Biochemist: A lone tryptophan sits among the helices of this site on our target, a conserved domain protein from Eubacteriales.

The target sequence is: MYFSSEYADVQLWKGKSLLTWKKRATFDNYRAPATAALELIRQHGCDMVIDARNGFEDEKEDVEWGFAFLLPEMAKSGCRKVWFIMNEVNDIAEEMDMWTAEFLKYFEVGKVDDPEKIGD

The starting minibinder, 63 residues long, is: MPELTENERAIRDIAEAMVRVYGPDAPREAEEFNQFLRDRGRGLSEEEFRQLLAEIERLLAAQ

A model of the two together, with the target as the first chain:
Amino acid sequence: MYFSSEYADVQLWKGKSLLTWKKRATFDNYRAPATAALELIRQHGCDMVIDARNGFEDEKEDVEWGFAFLLPEMAKSGCRKVWFIMNEVNDIAEEMDMWTAEFLKYFEVGKVDDPEKIGD
Amino acid sequence: MPELTENERAIRDIAEAMVRVYGPDAPREAEEFNQFLRDRGRGLSEEEFRQLLAEIERLLAAQ
Repeated sequence: MYFSSEYADVQLWKGKSLLTWKKRATFDNYRAPATAALELIRQHGCDMVIDARNGFEDEKEDVEWGFAFLLPEMAKSGCRKVWFIMNEVNDIAEEMDMWTAEFLKYFEVGKVDDPEKIGD
Repeated sequence: MPELTENERAIRDIAEAMVRVYGPDAPREAEEFNQFLRDRGRGLSEEEFRQLLAEIERLLAAQ
């Protein structure tokens, strides 16, 4: 485990930076796990997995931070593809559409409902 | 206190993130970040980049 908090876990998994959301996080509680995931990408030059099965509607300022800093830095650091793990039925579909559109500016995007569908 | 514009908040947030991740290397990393964006047609203006570096230096000096 590279990083762990009440809100998220971050680890190297199948050679990828895996960010697992556990509960709604804002500001520092949101940005610290996201930053840890970026650190793994920089260290390994790897792709990313976001487990959003416990996903939530993000704070507007955190979305802006993600768009302005996190995503460009991930791309600069060598990430080329991002997987989202999402339940097929969820209440964040509109939020995820917004994130997907921004991620597609930098990355290939995959969506699965089961982490076992993500290859090494 | 006058409210920060959206642009000023974004620059502050980027500076804080750069210092958190890179520490003393943040100025160099910010130059690379801006060049990465310029190569994609999305770089900061000269004024915005100057503001970013100034904020980074201010944060580093406060450590």

Structural biologist: Every structure and outcome here comes from computational predictions of the interface, not from measurement. The binder meets the target mainly through its first two helices.

Biochemist: Good or bad for binding: the binder's Arg9 to His?

Structural biologist: Bad, by prediction. Arg9, in helix 1, only grazes the target's Glu61, and the mutant has no reliable placement. So faint a contact hardly explains that.

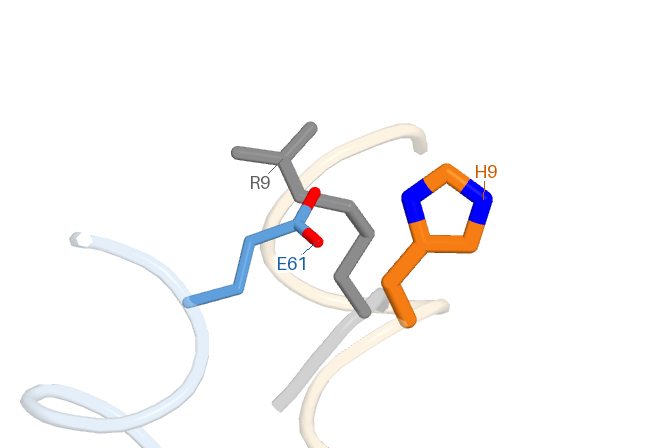
Arg9 to His near Glu61, with the old side chain gray, the new orange and target residues blue. These views use one predicted model apiece and draw its polar contacts as dashes; only those that persist from model to model count as bonds in the text.

Biochemist: Does Ala17 to Ile make the binder less sticky?

Structural biologist: Yes, far less, as modelled. Ala17, in helix 1, rests against the target's Trp65 and Phe69. No convincing complex emerges with isoleucine, whose branched bulk probably crowds those rings.

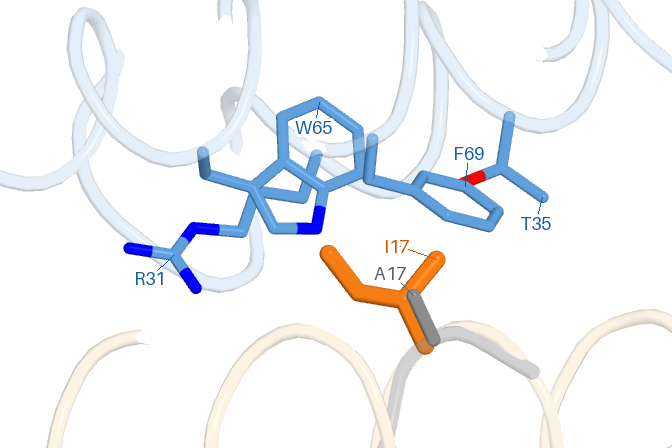
Ala17 to Ile, overlaid on the earlier pose, with target Arg31, Thr35, Trp65 and Phe69.

Biochemist: Any binding penalty from Met18 to Tyr?

Structural biologist: A large predicted one. Flexible Met18 lies against the target's Phe69. The mutant's position is uncertain, perhaps because a rigid ring cannot fit there.

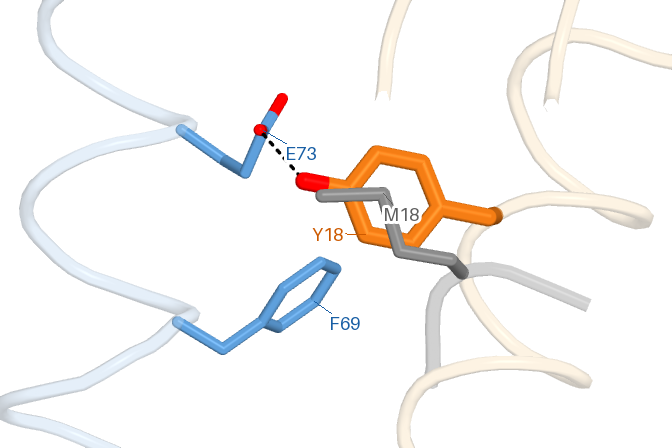
Met18 to Tyr beside target Phe69 and Glu73.

Biochemist: Is Phe33 to His, in helix 2, good or bad?

Structural biologist: Good, by prediction, and it becomes the working design. Histidine keeps phenylalanine's packing against the target's Phe69, Pro72 and Glu73, adding hydrogen bonds to Glu73 and the Ala68 backbone. A polar ring seems to suit this partly polar patch. The binder's Tyr22 also settles against Glu73.

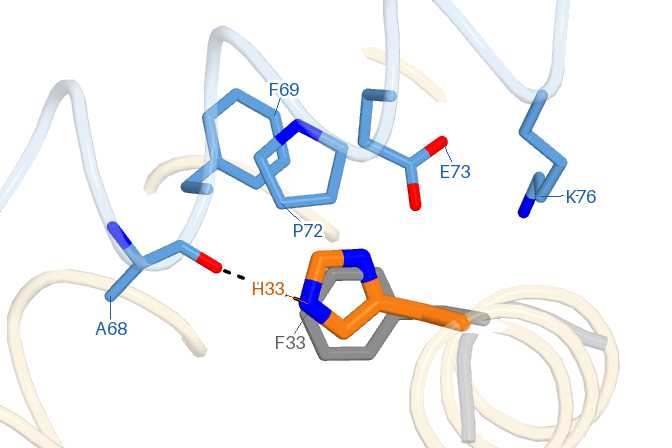
Phe33 to His with target Ala68, Phe69, Pro72, Glu73 and Lys76.

Biochemist: Is the binder less sticky with Arg12 to Leu?

Structural biologist: Yes, in the model. Neither residue at this helix 1 position steadily touches the target, so contacts offer no explanation.

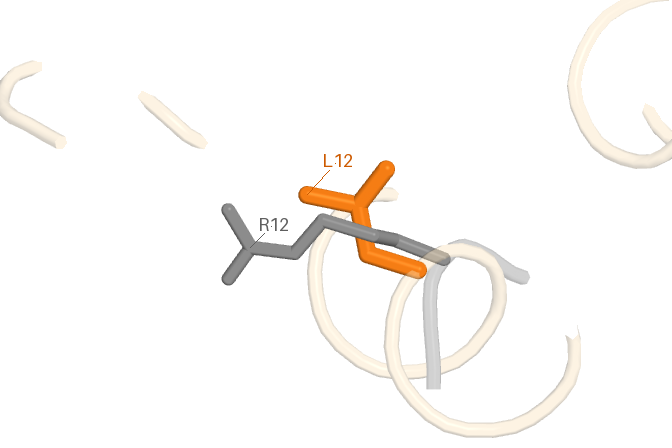
Arg12 to Leu, with no target residue close enough to draw.

Biochemist: Does Glu6 to Gln carry a penalty?

Structural biologist: Yes, a predicted one. Glu6, early in helix 1, forms a salt bridge with the target's Lys60 but sits near its Glu64. Glutamine merely brushes Glu64, so losing the bridge may outweigh relieving the repulsion.

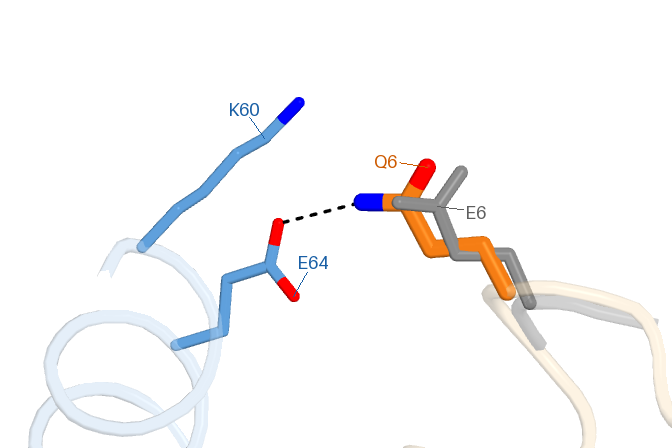
Glu6 to Gln near target Lys60 and Glu64.

Biochemist: Good or bad: Glu29 to Trp?

Structural biologist: Very bad, as computed. Glu29, in helix 2, holds the target's Lys76 through a salt bridge and a backbone hydrogen bond, despite the like charge of target Glu73. The mutant docks unconvincingly, plausibly because tryptophan adds bulk and removes the charge pairing.

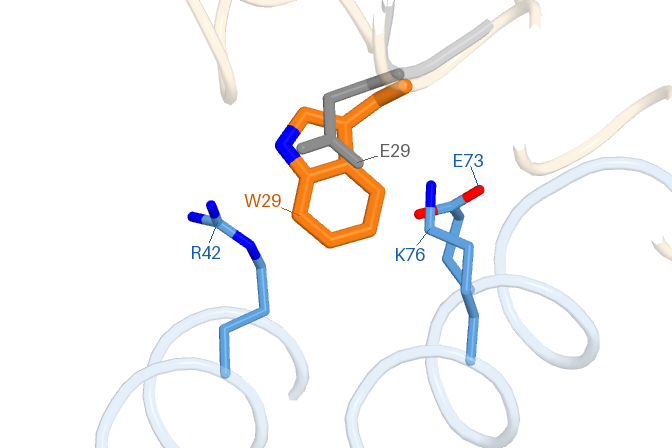
Glu29 to Trp, overlaid on the earlier pose, with target Arg42, Glu73 and Lys76.

Biochemist: Does His33 to Asn loosen the grip?

Structural biologist: Yes, greatly, in the prediction, which finds no dependable arrangement. Asparagine can form hydrogen bonds, but probably cannot replace the ring's packing against target Phe69, Pro72 and Glu73.

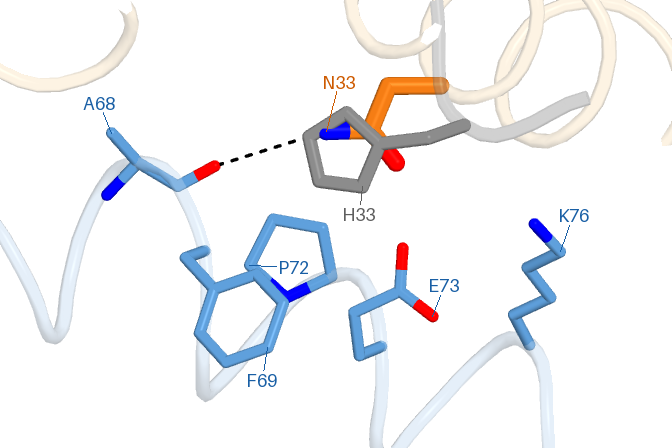
His33 to Asn with target Ala68, Phe69, Pro72, Glu73 and Lys76.

Biochemist: Any cost from Phe36 to Val?

Structural biologist: A large computed cost. Phe36, in helix 2, spans the target's Pro72, Ala75, Lys76 and Tyr106. Valine is probably too short to cover them, and the complex becomes uncertain.

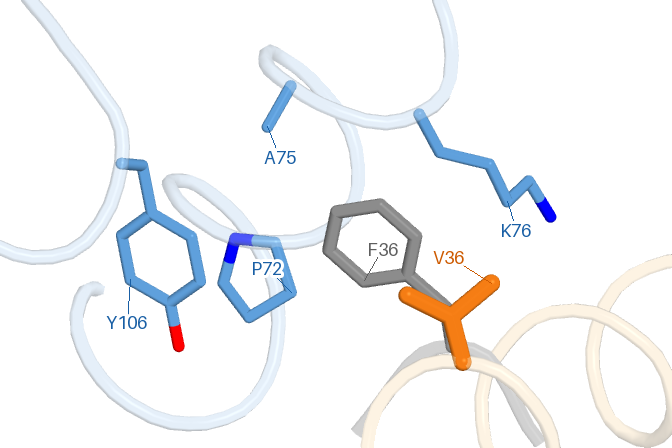
Phe36 to Val, overlaid on the earlier pose, with target Pro72, Ala75, Lys76 and Tyr106.

Biochemist: Does His33 to Gly help or hurt?

Structural biologist: It hurts predicted binding. The ring's packing and hydrogen bonds vanish, leaving faint contact with target Glu73 and Lys76, although the binder's Val21 gains packing against target Leu38. Why glycine costs less than asparagine is unclear.

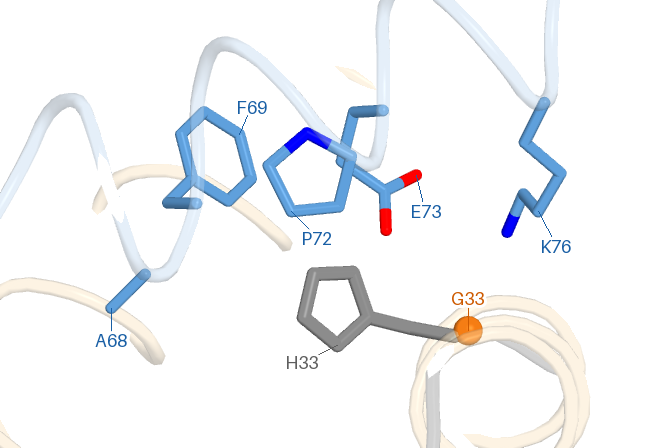
His33 to Gly with target Ala68, Phe69, Pro72, Glu73 and Lys76.

Biochemist: Is the Val21 to Asn mutant less sticky?

Structural biologist: Far less, as modelled, with no trustworthy placement. Val21, in helix 1, only skims the target's Thr35, Arg42 and Phe69. Partly burying a polar amide may be costly, but these contacts reveal little.

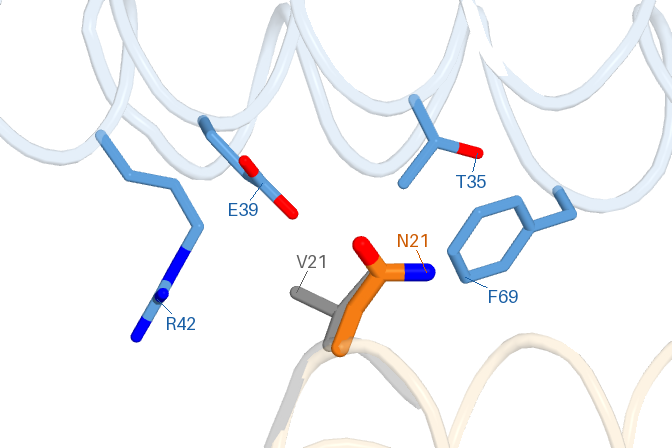
Val21 to Asn, overlaid on the earlier pose, with target Thr35, Glu39, Arg42 and Phe69.

Biochemist: Any penalty from Ile14 to Val?

Structural biologist: None; it's a predicted bonus, and joins the working design. Isoleucine, in helix 1, meets target Ala68 and Phe69. Valine keeps only Phe69, which the binder's His33 stops packing against. A smaller side chain might ease crowding, though the lost contacts don't explain the gain.

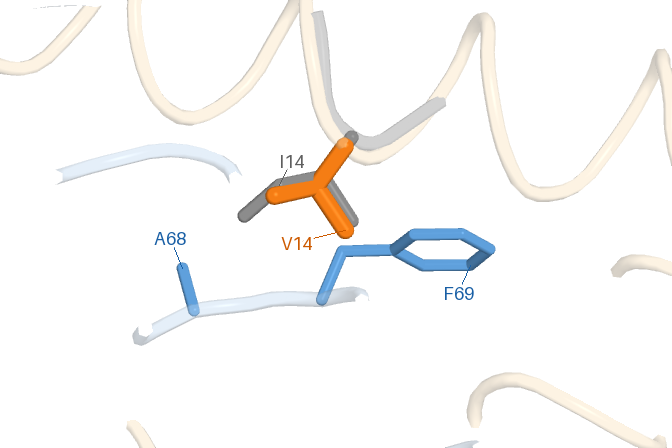
Ile14 to Val beside target Ala68 and Phe69.

Biochemist: Good or bad: Met18 to Arg?

Structural biologist: Very bad, by prediction. Met18 now rests against target Phe69 and Glu73. Arginine could in principle pair with that glutamate, yet no reliable complex results, suggesting this spot prefers a nonpolar chain.

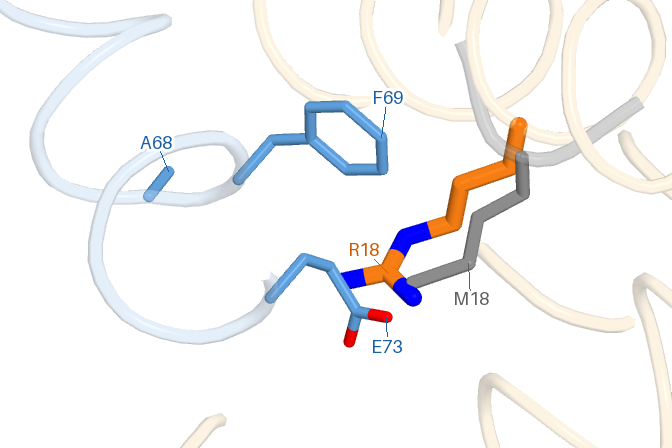
Met18 to Arg, overlaid on the earlier pose, with target Ala68, Phe69 and Glu73.

Biochemist: Does Glu3 to Pro reduce stickiness?

Structural biologist: Yes, as computed. This loop position has no lasting target contact before or after, so the interface doesn't show why.

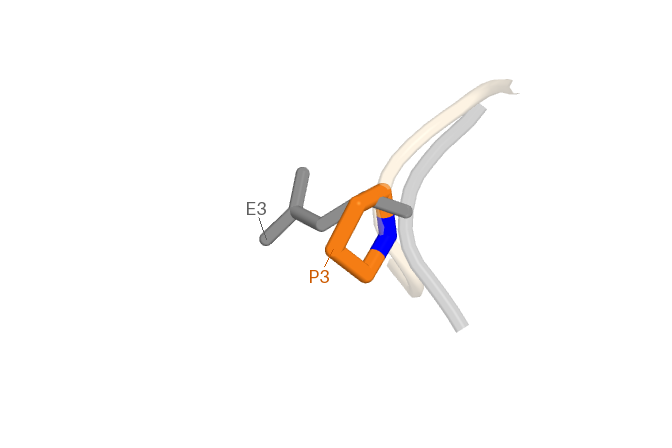
Glu3 to Pro, with no target residue close enough to draw.

Biochemist: Any penalty from combining Asp13 to Ile, Glu32 to Gln and Phe36 to Asp?

Structural biologist: A large predicted one, with uncertain docking. Asp13 forms a salt bridge with target Arg31, Glu32 grazes target Lys76, and Phe36 covers target Ala75, Lys76 and Tyr106. Trading that ring for a charge is a plausible culprit, but no replacement is isolated here.

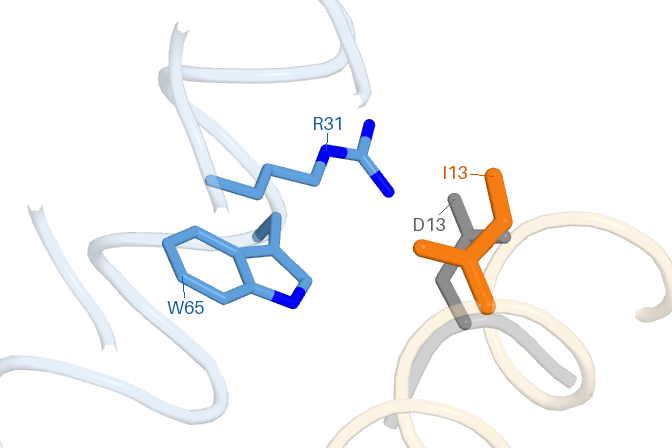
Asp13 to Ile, overlaid on the earlier pose, with target Arg31 and Trp65.

Biochemist: Is Phe36 to Tyr good or bad?

Structural biologist: Bad, in the model. Both rings lie against target Ala75, Lys76 and Tyr106, so contacts don't explain it. The added hydroxyl may be poorly accommodated.

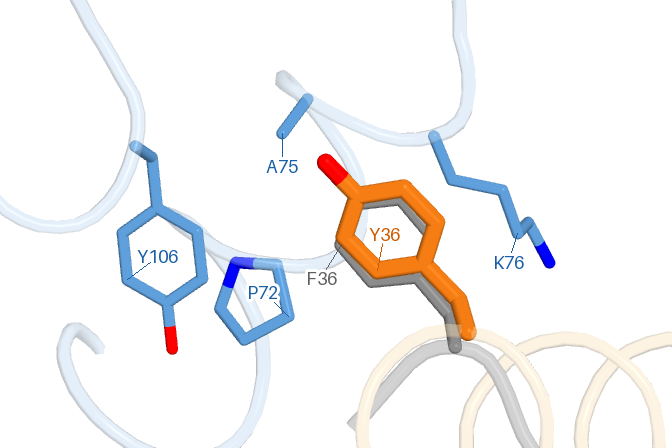
Phe36 to Tyr with target Pro72, Ala75, Lys76 and Tyr106.

Biochemist: Is the binder less sticky with Asp13 to Ala?

Structural biologist: Yes, by prediction. Helix 1 loses its salt bridge to target Arg31, and alanine just brushes target Trp65. The binder's loop residue Arg42 also loses its bridge to target Glu102. Both losses may contribute.

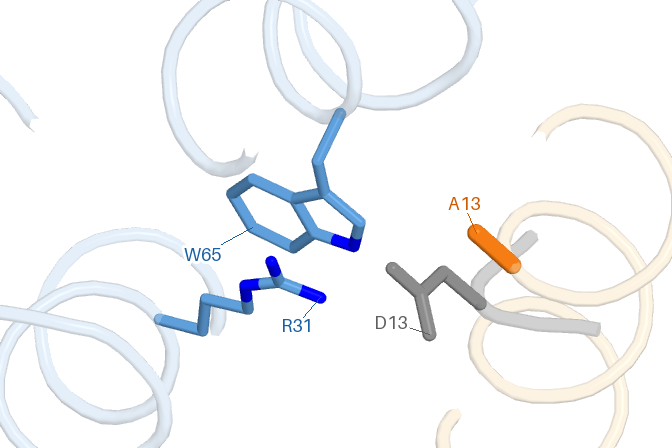
Asp13 to Ala near target Arg31 and Trp65.

Biochemist: Any penalty from combining Ala10 to Leu, Asp13 to Ala and Ala17 to Ser?

Structural biologist: None; it's a large predicted bonus, and all three enter the working design. Where Ala10 makes no steady contact, leucine reaches from helix 1 to the target's Glu64, Trp65 and Ala68. Ser17 keeps the packing against target Phe69 and exchanges packing against Trp65 for a hydrogen bond. Ala13 gives up the Arg31 bridge, only grazing that residue and Trp65. Meanwhile the binder's Arg9 gains a salt bridge to target Glu61, and its His33 regains Phe69. Since Asp13 to Ala alone does worse, the gain probably involves leucine, serine or both.

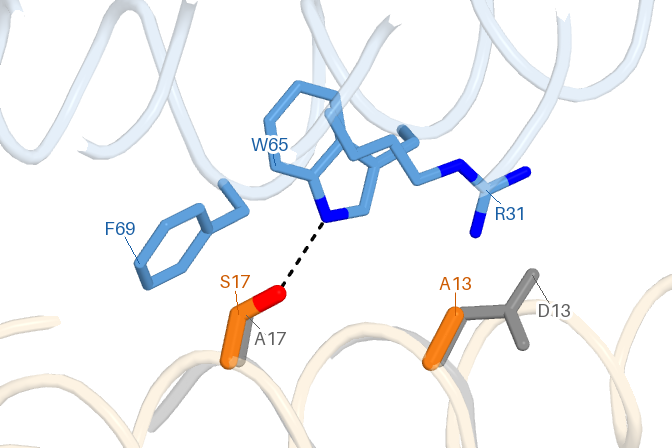
Ala17 to Ser and Asp13 to Ala with target Arg31, Trp65 and Phe69.

Biochemist: Good or bad: Glu6 to Arg, Met18 to Leu and Leu53 to Met together?

Structural biologist: Neither; predicted binding is about the same, so the working design stays. Arg6 turns repulsion from target Glu64 into a salt bridge and packs against it, but also against the target's like-charged Lys60. Leu18 keeps target Phe69 and loses Glu73, while the binder's Phe36 regains target Pro72. Position 53, in helix 3, makes no steady contact either way. Gains and losses may cancel.

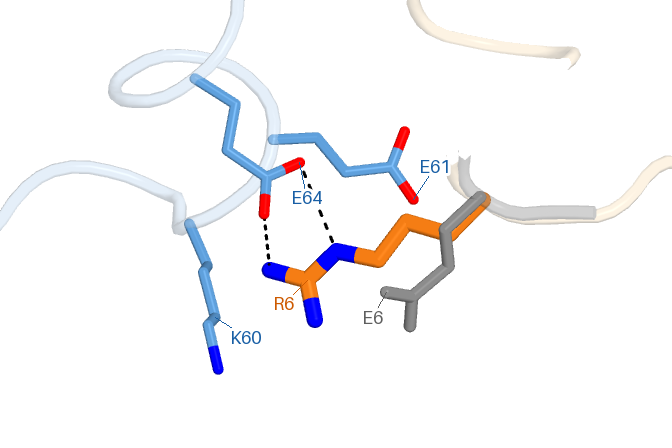
Glu6 to Arg near target Lys60, Glu61 and Glu64.

Biochemist: Which design comes out best overall?

Structural biologist: The one carrying Ala10 to Leu, Asp13 to Ala, Ile14 to Val, Ala17 to Ser and Phe33 to His. It is predicted to bind far better than the start, with a confidently modelled interface.

Its sequence is: MPELTENERLIRAVAESMVRVYGPDAPREAEEHNQFLRDRGRGLSEEEFRQLLAEIERLLAAQ

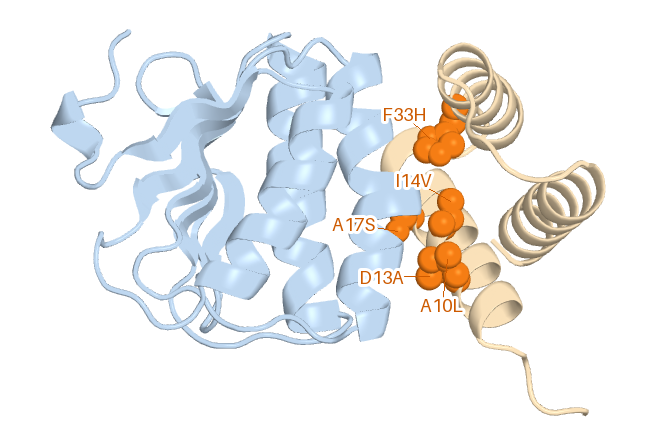
The final complex, target pale blue and binder pale orange, with side chains that differ from the start as orange spheres.

Biochemist: So what does this target want from a binder?

Structural biologist: On helix 1, the predictions favor closely fitted side chains around the target's Trp65 and Phe69: valine at 14, a flexible nonpolar chain at 18, and leucine at 10 together with a small serine at 17. They also favor keeping Arg9, which pairs with target Glu61, and Val21.

On helix 2, they favor histidine at 33 for both packing and hydrogen bonds, phenylalanine at 36 against target Ala75, Lys76 and Tyr106, and glutamate at 29 opposite Lys76.

They disfavor branched bulk at binder position 17, tyrosine or arginine at 18, asparagine at 21, tryptophan at 29, losing the ring at 33 or 36, and even an added hydroxyl at 36. Giving up a salt bridge appears to pay only when new contacts come with it.